Researcher: An arginine, long and positively charged, sits at one end of the site on our target, a polymer-forming cytoskeletal protein from a Deltaproteobacteria bacterium.

The target sequence is: MADTKPTNGAWQDVRVSLGPDAEVTGKLSFATPTRIEGKLKGELRASDLLIIGAQAVVQANVHAEKLIVLGEVRGQVEGASRVEICAGGRLFGDIETKCLVVQEGATFEGRSRMGGELGVAAELPEPPEPRLTV

The starting minibinder, 66 residues long, is: GSVIETEIELDDDDDDLVVIEFFDDGKQIARVRIDKNDLDAVEVEKPDDVNVTVTVEDGKIKIKIE

Here is the predicted structure of the unmutated complex.
Amino acid sequence: MADTKPTNGAWQDVRVSLGPDAEVTGKLSFATPTRIEGKLKGELRASDLLIIGAQAVVQANVHAEKLIVLGEVRGQVEGASRVEICAGGRLFGDIETKCLVVQEGATFEGRSRMGGELGVAAELPEPPEPRLTV
Amino acid sequence: GSVIETEIELDDDDDDLVVIEFFDDGKQIARVRIDKNDLDAVEVEKPDDVNVTVTVEDGKIKIKIE
Repeated sequence: MADTKPTNGAWQDVRVSLGPDAEVTGKLSFATPTRIEGKLKGELRASDLLIIGAQAVVQANVHAEKLIVLGEVRGQVEGASRVEICAGGRLFGDIETKCLVVQEGATFEGRSRMGGELGVAAELPEPPEPRLTV
Repeated sequence: GSVIETEIELDDDDDDLVVIEFFDDGKQIARVRIDKNDLDAVEVEKPDDVNVTVTVEDGKIKIKIE
């Protein structure tokens, strides 16, 4: 009998998981790292990490500190310091975040507003100090 | 010992099904199933040393794990 295959990739430990059979319309609020695997409509608030699983379909406005998208999200995303859309992930809507990562194979359709690219680059001066030679 | 709190406010729409699992250090420590069509029969699976409180009022569901 085959044992459970390890799953590592971008997966992170979560404290809460909304299962794949779940279908919820309303307002959901989570205070700990959370994974969504089911179908959700409405509003979604997470004060920590929120992972939208590959099977999930979320039609919601999302306010999350850190968002990882492996499935489908339709709606606005706000308040995030980081949004990552992984391969196979699909996001349709506008994103406000300090950092947006769109992996190869992800789909993002919408506009993004980020907290200054120069600020993220840490205002590196010209090519950094002479590179160390090997 | 950490406490997990989750709040779900359901709209007055059709059939909602909440299936939600809670984890500590990668191990499942509780599973709660709430069918909006049968709010009197909330299903909870947990070990004896885990306390699960489920409050359902007017479509507002609060789940506390401690």

How do they meet?

Modeller: Every structure and outcome here is a computed prediction about the interface, with nothing measured. The binder's first strand makes backbone hydrogen bonds with target Lys27 and Ser29. Its second pairs with target Ser17, Gly19, Glu23 and that arginine, Arg15.

Researcher: The first binder mutant is Glu7Asp/Asp11Pro/Leu17Val/Glu21Asp. The old residues pair with the backbones of target Ser29, Thr25, Glu23 and Ser17, respectively. Any binding benefit?

Modeller: None. It's predicted to be a major liability against the starting design, our reference until something beats it. No reliable pose emerges. Proline lacks an amide hydrogen and might disturb pairing with target Thr25, but no edit is isolated.

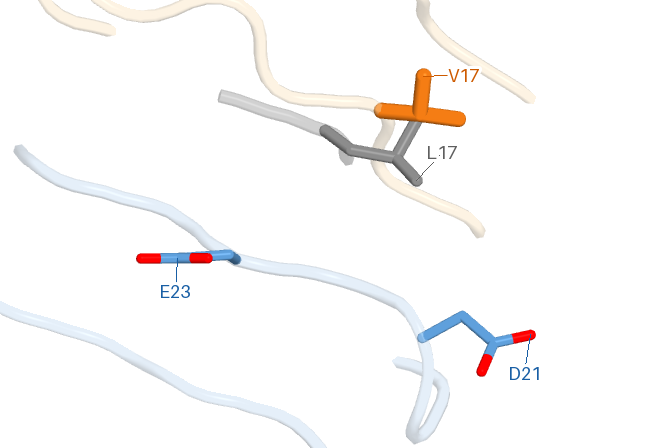
Binder edit Leu17Val near target Asp21 and Glu23, with the old side chain gray, the new one orange and target residues blue. Dashes in these pictures mark polar contacts in a single prediction; a bond that most other predictions lack is treated as absent in the text.

Researcher: Should I prioritize Asp11Gly/Leu17Tyr/Glu21Leu/Asp24Gln? The first three positions pair with target Thr25, Glu23 and Ser17, while binder Asp24 grazes target Arg15.

Modeller: No, deprioritize it; predicted binding falls steeply, and the binder's placement is uncertain. Glycine removes the side chain beside target Thr25 and may loosen the loop, though the other edits could matter as much.

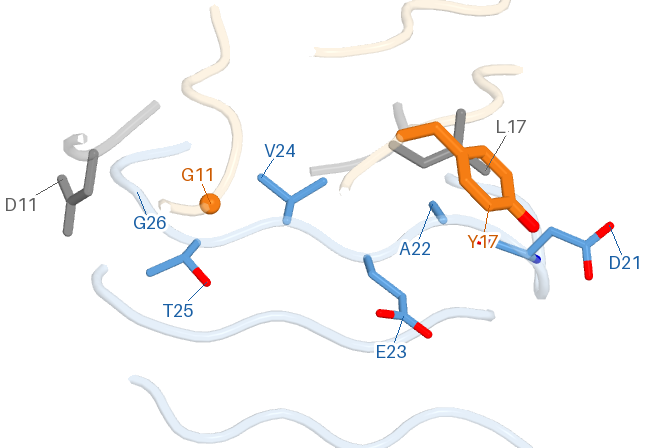
Leu17Tyr and Asp11Gly, overlaid on the reference pose, beside target Asp21 through Gly26.

Researcher: Binder Asp11 and Asp16 rest against target Thr25 and Val24, binder Val18 brushes target Leu18, Ala22 and Val24, and binder Val19 pairs with target Gly19. Describe how Asp11Leu/Asp16Asn/Val18Tyr/Val19Arg binds.

Modeller: It's expected to bind far more weakly than the reference. There is no trustworthy pose, so I can only infer that two bulky replacements for valine crowd the target's turn.

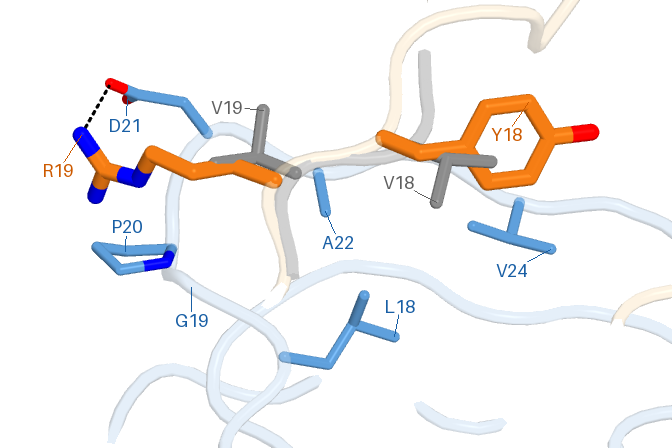
Val19Arg and Val18Tyr near target Leu18, Gly19, Ala22 and Val24.

Researcher: Is the interaction likely to be reinforced by Glu7Ile/Asp11Glu/Ile20Leu? The originals contact target Ser29, Thr25 and Val16, in that order.

Modeller: No, it's predicted to stay about as it is, so we keep the reference. Both backbone pairings survive, and binder Leu20 lies against target Leu18 and Phe30 instead of Val16. That looks like an even trade of hydrophobic contacts, while glutamate preserves the loop's charge.

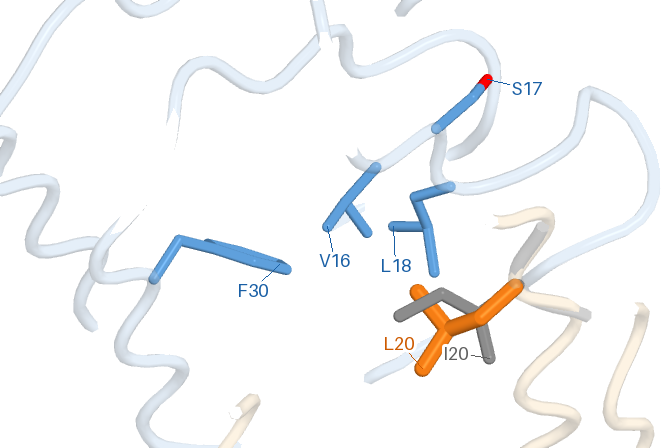
Ile20Leu with target Val16, Ser17, Leu18 and Phe30.

Researcher: Report the expected outcome of Ile4Thr/Ile8Gln/Leu17Val/Val19Leu. The isoleucines lean on target Arg15 and Leu28, and the others pair with target Glu23 and Gly19.

Modeller: Predicted binding is severely impaired relative to the reference, with no dependable pose. Polar replacements plausibly make poor partners for target Leu28 and the hydrocarbon stem of Arg15.

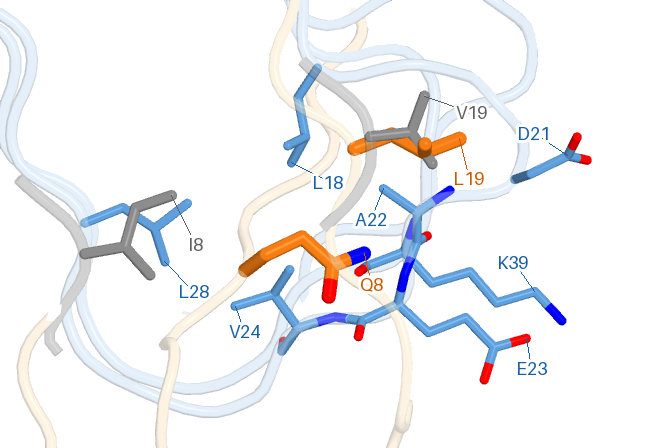
Ile8Gln and Val19Leu, overlaid on the reference pose, near target Leu18, Ala22, Val24 and Leu28.

Researcher: Any binding benefit from Leu10Met/Asp16Val/Leu17Val/Phe22Gln? Binder Leu10 skims target Val24 through Gly26, and binder Asp16 hydrogen-bonds to target Thr25's backbone. The other two meet target Glu23 and Val16.

Modeller: None. It's a large predicted liability, and the contacts can't be placed. Valine has no side-chain hydrogen bond to offer, and glutamine gives target Val16 less nonpolar surface than a ring. Either could contribute.

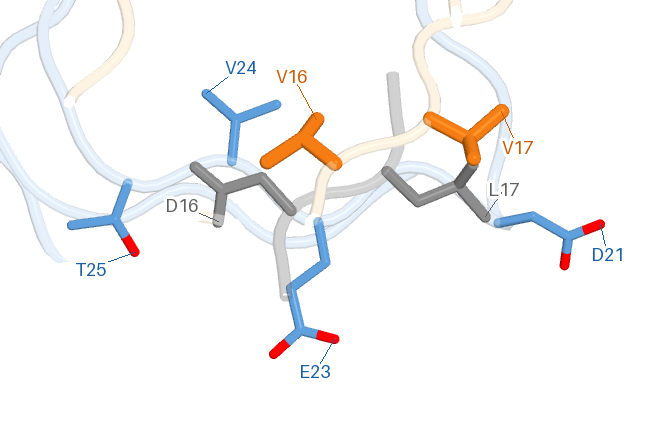
Leu17Val and Asp16Val near target Asp21, Glu23, Val24 and Thr25.

Researcher: Binder Glu5 and Asp15 lightly touch target Ala31 and Glu23, whereas binder Phe23 pairs with target Arg15 and covers both it and Ser17. Should I prioritize Glu5Lys/Asp15Pro/Phe23Ile?

Modeller: No; computed binding falls sharply, leaving no credible pose. A flat aromatic face suits arginine, so losing the ring is a reasonable suspect, although the charge reversal and proline come with it.

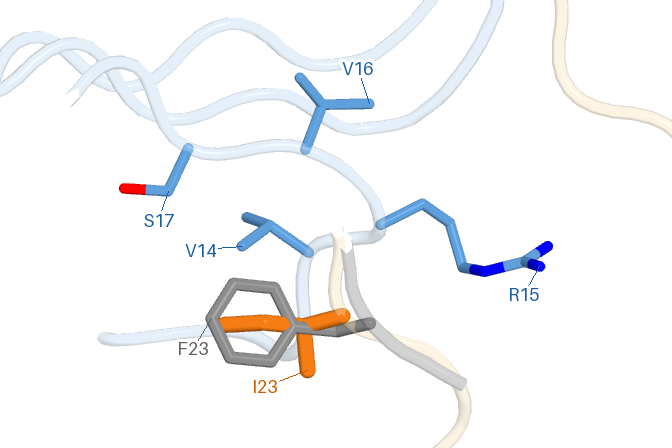
Phe23Ile, overlaid on the reference pose, beside target Val14 through Ser17.

Researcher: How does Ile8Tyr/Leu10Gln/Asp16Lys/Val19Tyr bind? Binder Ile8 sits on target Leu28, the middle two lie by target Val24 and Thr25, and binder Val19 pairs with target Gly19.

Modeller: Far more weakly than the reference, by prediction. With the pose unresolved, my inference is tentative: the tyrosines may be too large, and glutamine may weaken the strand's hydrophobic packing.

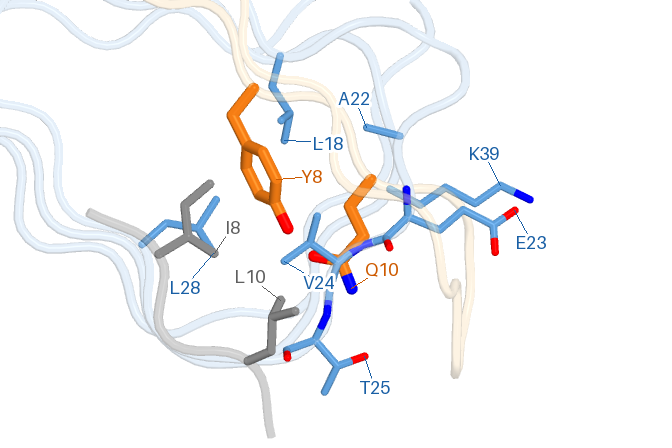
Ile8Tyr and Leu10Gln, overlaid on the reference pose, near target Val24, Thr25 and Leu28.

Researcher: Is Gly1Ser/Thr6Val/Val19Pro likely to reinforce the interaction? Binder Gly1 has no stable contact, Thr6 meets target Phe30, and binder Val19 pairs with target Gly19.

Modeller: Yes, it's predicted to, and this becomes the reference. Binder Ser1 brushes target Arg15, and binder Val6 reaches target Val16 as well as Phe30. Binder Pro19 keeps the backbone bond, which proline can accept through its carbonyl, and nestles against target Gly19, Asp21 and Ala22. Swapping a hydroxyl for a methyl probably suits the hydrophobic patch, and the compact ring may fit the turn, but their contributions can't be separated.

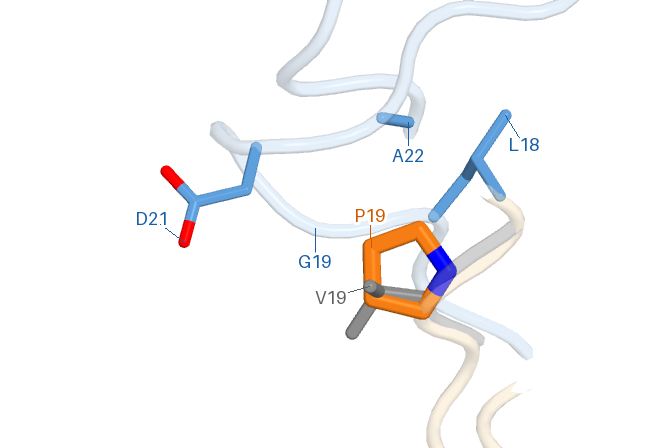
Val19Pro with target Leu18, Gly19, Asp21 and Ala22.

Researcher: Report the expected outcome of Ser2Gly/Glu5Arg/Val32Gly. Binder Ser2 bonds through its backbone to target Arg15, binder Glu5 skims target Ser29 through Ala31, and binder Val32 has no consistent target contact.

Modeller: Modelled binding is impaired relative to the reference. The contacts don't explain it: those at the edited positions persist, binder Val18 gains target Leu18, and binder Asp25 no longer sits near like-charged target Asp13. Perhaps glycine destabilizes the binder's third strand.

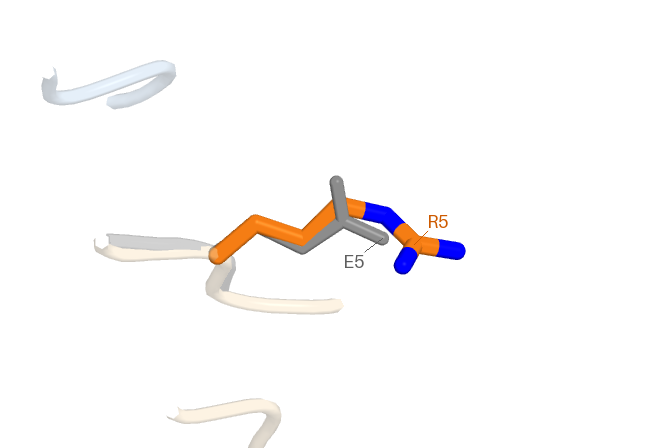
Glu5Arg, with the old binder overlaid on the new pose and no target residue close enough to draw.

Researcher: Any binding benefit from Ile4Val/Glu21Asp/Phe22Val/Phe23Tyr? The first three contact target Arg15, Ser17 and Val16, and binder Phe23 covers target Val14, Arg15 and Ser17.

Modeller: None. It's a heavy predicted liability. Binder Val22 and Ile20 lose their packing against target Val16, and binder Tyr23 keeps its backbone bonds but packs only against target Ser17. The first strand gains contacts with target Val16, Lys27 and Ala31, apparently too little to replace the phenylalanines' packing.

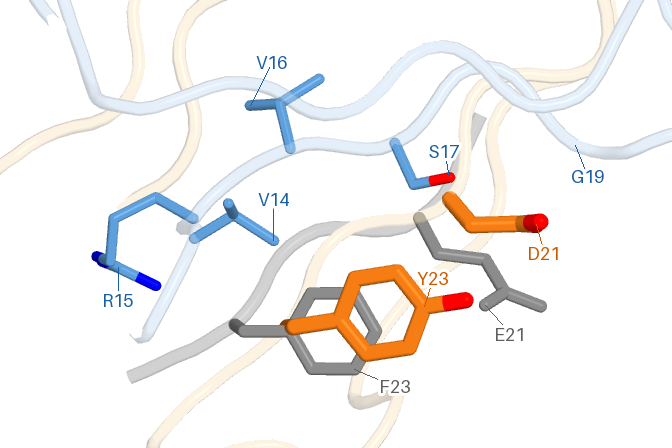
Phe23Tyr and Glu21Asp near target Val14 through Ser17 and Gly19.

Researcher: Should I prioritize Asp13Gln/Asp16Glu/Glu21Lys? These residues respectively graze target Thr25, rest on target Val24 and pair with target Ser17.

Modeller: No; expected binding drops greatly. Binder Gln13 settles against target Thr25 and binder Lys21 stays paired, but Glu16 leaves target Val24 and only brushes Glu23. Binder Ile20 also loses target Val16. The longer acid may fit the loop badly, though the charge reversal could contribute.

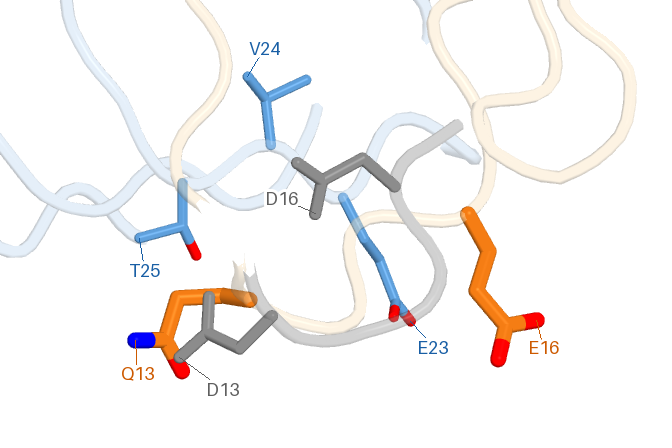
Asp16Glu and Asp13Gln beside target Glu23, Val24 and Thr25.

Researcher: Describe how Ser2Gly/Asp16Ser/Leu17Val/Glu21Asp binds. Binder Ser2 bonds to target Arg15, binder Asp16 rests on target Val24, binder Leu17 contacts target Asp21 and Glu23, and binder Glu21 pairs with target Ser17.

Modeller: It's predicted to bind more tightly than the reference, and all four edits carry forward. Binder Ser16 hydrogen-bonds to target Thr25's backbone, both strand pairings hold, and binder Gly2 only grazes target Arg15. A small hydroxyl side chain may suit the loop. Each of the other edits also appears in a losing mutant, which shows why a group's result can't be assigned to every member.

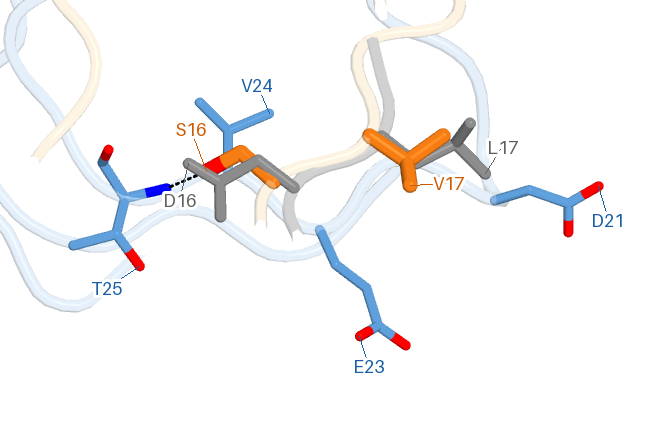
Leu17Val and Asp16Ser near target Asp21, Glu23, Val24 and Thr25.

Researcher: Is the interaction likely to be reinforced by Ile4Thr/Glu9Gln/Val17Arg/Gly26Lys? Binder Ile4 leans on target Arg15, the middle two pair with target Lys27 and Glu23, and binder Gly26 just reaches target Asp13.

Modeller: No, it's predicted to be undermined. Yet the pairings hold, binder Arg17 adds a salt bridge to target Glu23 and a bond to target Asp21's backbone, and binder Lys26 lies against target Asp13. Binder Thr4 trades packing for a hydrogen bond with target Arg15. Polar contacts compete with water and may not repay that lost packing.

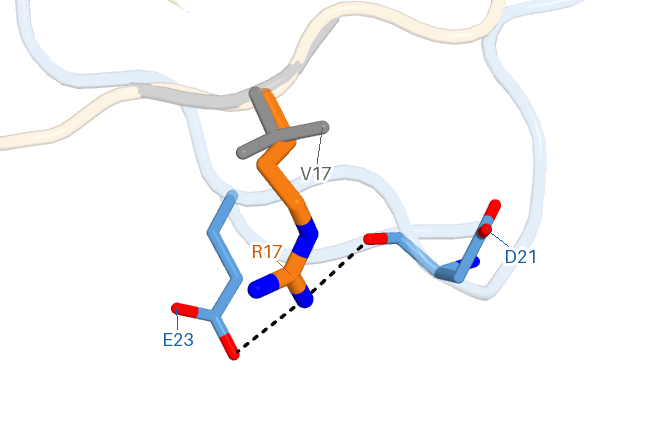
Val17Arg with target Asp21 and Glu23.

Researcher: Report the expected outcome of Glu5Asp/Ser16Gln/Asp24Trp. Binder Glu5 skims target Ser29 and Ala31, binder Ser16 bonds to target Thr25, and binder Asp24 brushes target Arg15.

Modeller: Predicted binding is greatly impaired, and the pose shifts. Binder Asp5 pairs with target Ala31 and binder Trp24 covers target Arg15 and Val16, among other gains. But binder Ile4, Val6, Gln16 and Val17 lose their hold on target Arg15, Val16, Thr25 and Glu23, respectively. The larger side chains may push the binder out of its seat.

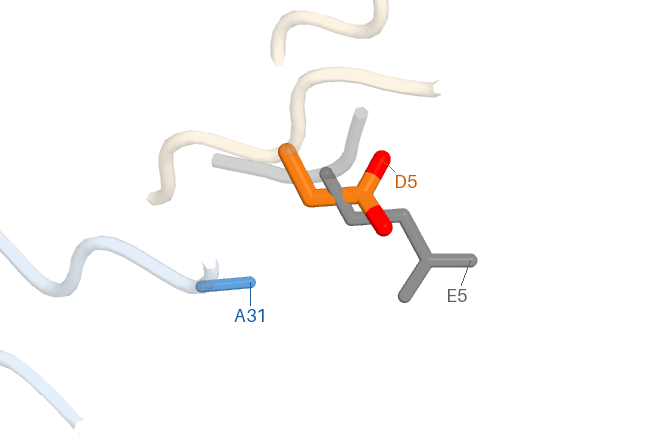
Glu5Asp beside target Ala31.

Researcher: Should I prioritize Asp14Phe/Ser16Leu/Asp21Leu/Phe23Tyr? The first two contact target Thr25, the third pairs with target Ser17, and the ring covers target Arg15 and Ser17.

Modeller: No; modelled binding falls a long way, with no convincing pose. Leucine can't reproduce serine's side-chain hydrogen bond, and Phe23Tyr again accompanies a loss, but neither is isolated as the cause.

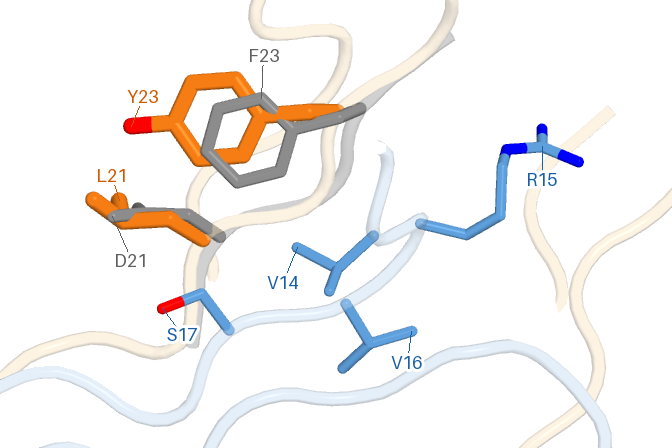
Phe23Tyr and Asp21Leu, overlaid on the reference pose, beside target Val14 through Ser17.

Researcher: Any binding benefit from Asp12Pro/Asp49Gly/Gly59Asn? All three sit in binder loops without lasting target contact.

Modeller: Yes, a predicted benefit, and the edits are kept. The new residues make no steady contact either, so the interface offers no explanation. Proline might stiffen the loop between the two binding strands.

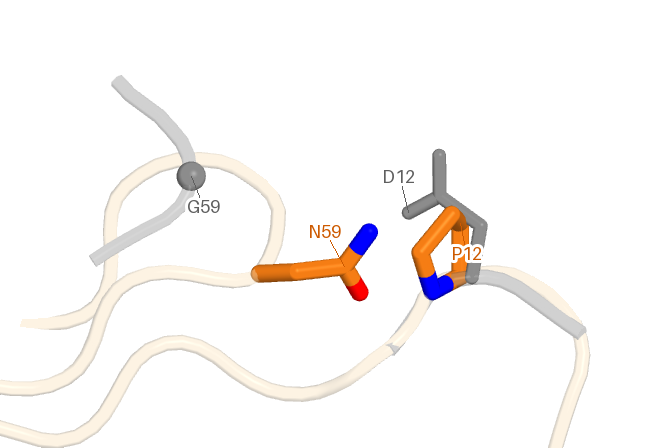
Asp12Pro and Gly59Asn, with no target residue close enough to draw.

Researcher: Which design is best overall?

Modeller: That last mutant, with a confidently modelled interface and far better predicted binding than the start. It carries Gly1Ser/Ser2Gly/Thr6Val/Asp12Pro/Asp16Ser/Leu17Val/Val19Pro/Glu21Asp/Asp49Gly/Gly59Asn.

Its sequence is: SGVIEVEIELDPDDDSVVPIDFFDDGKQIARVRIDKNDLDAVEVEKPDGVNVTVTVEDNKIKIKIE

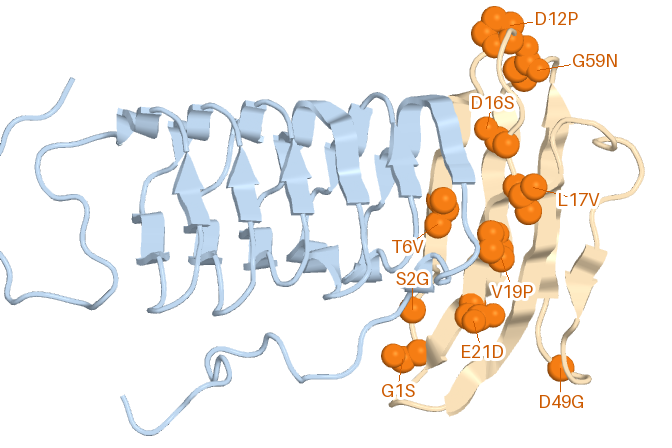
The final complex, with the target pale blue, the binder pale orange and side chains that differ from the start as orange spheres.

Researcher: What does this target want from a binder?

Modeller: The predictions favor two paired strand edges. Binder positions 7, 9 and 11 bond to the backbones of target Ser29, Lys27 and Thr25, and binder positions 17, 19, 21 and 23 to target Glu23, Gly19, Ser17 and Arg15.

They also favor hydrophobic packing: binder Val6, Ile20 and Phe22 around target Val16, binder Ile8 on target Leu28, and binder Ile4 and Phe23 against target Arg15. Compact residues seem to suit the far end, with proline at binder position 19 and serine at 16.

Because the edits come in groups, the cautions are inferences. In the binder, the predictions favor avoiding polar replacements at 4 and 8, long side chains at 16 and 19, and loss of the acid at 11 or either phenylalanine at 22 and 23. Even a new salt bridge or aromatic contact may not repay the packing and pairing given up for it.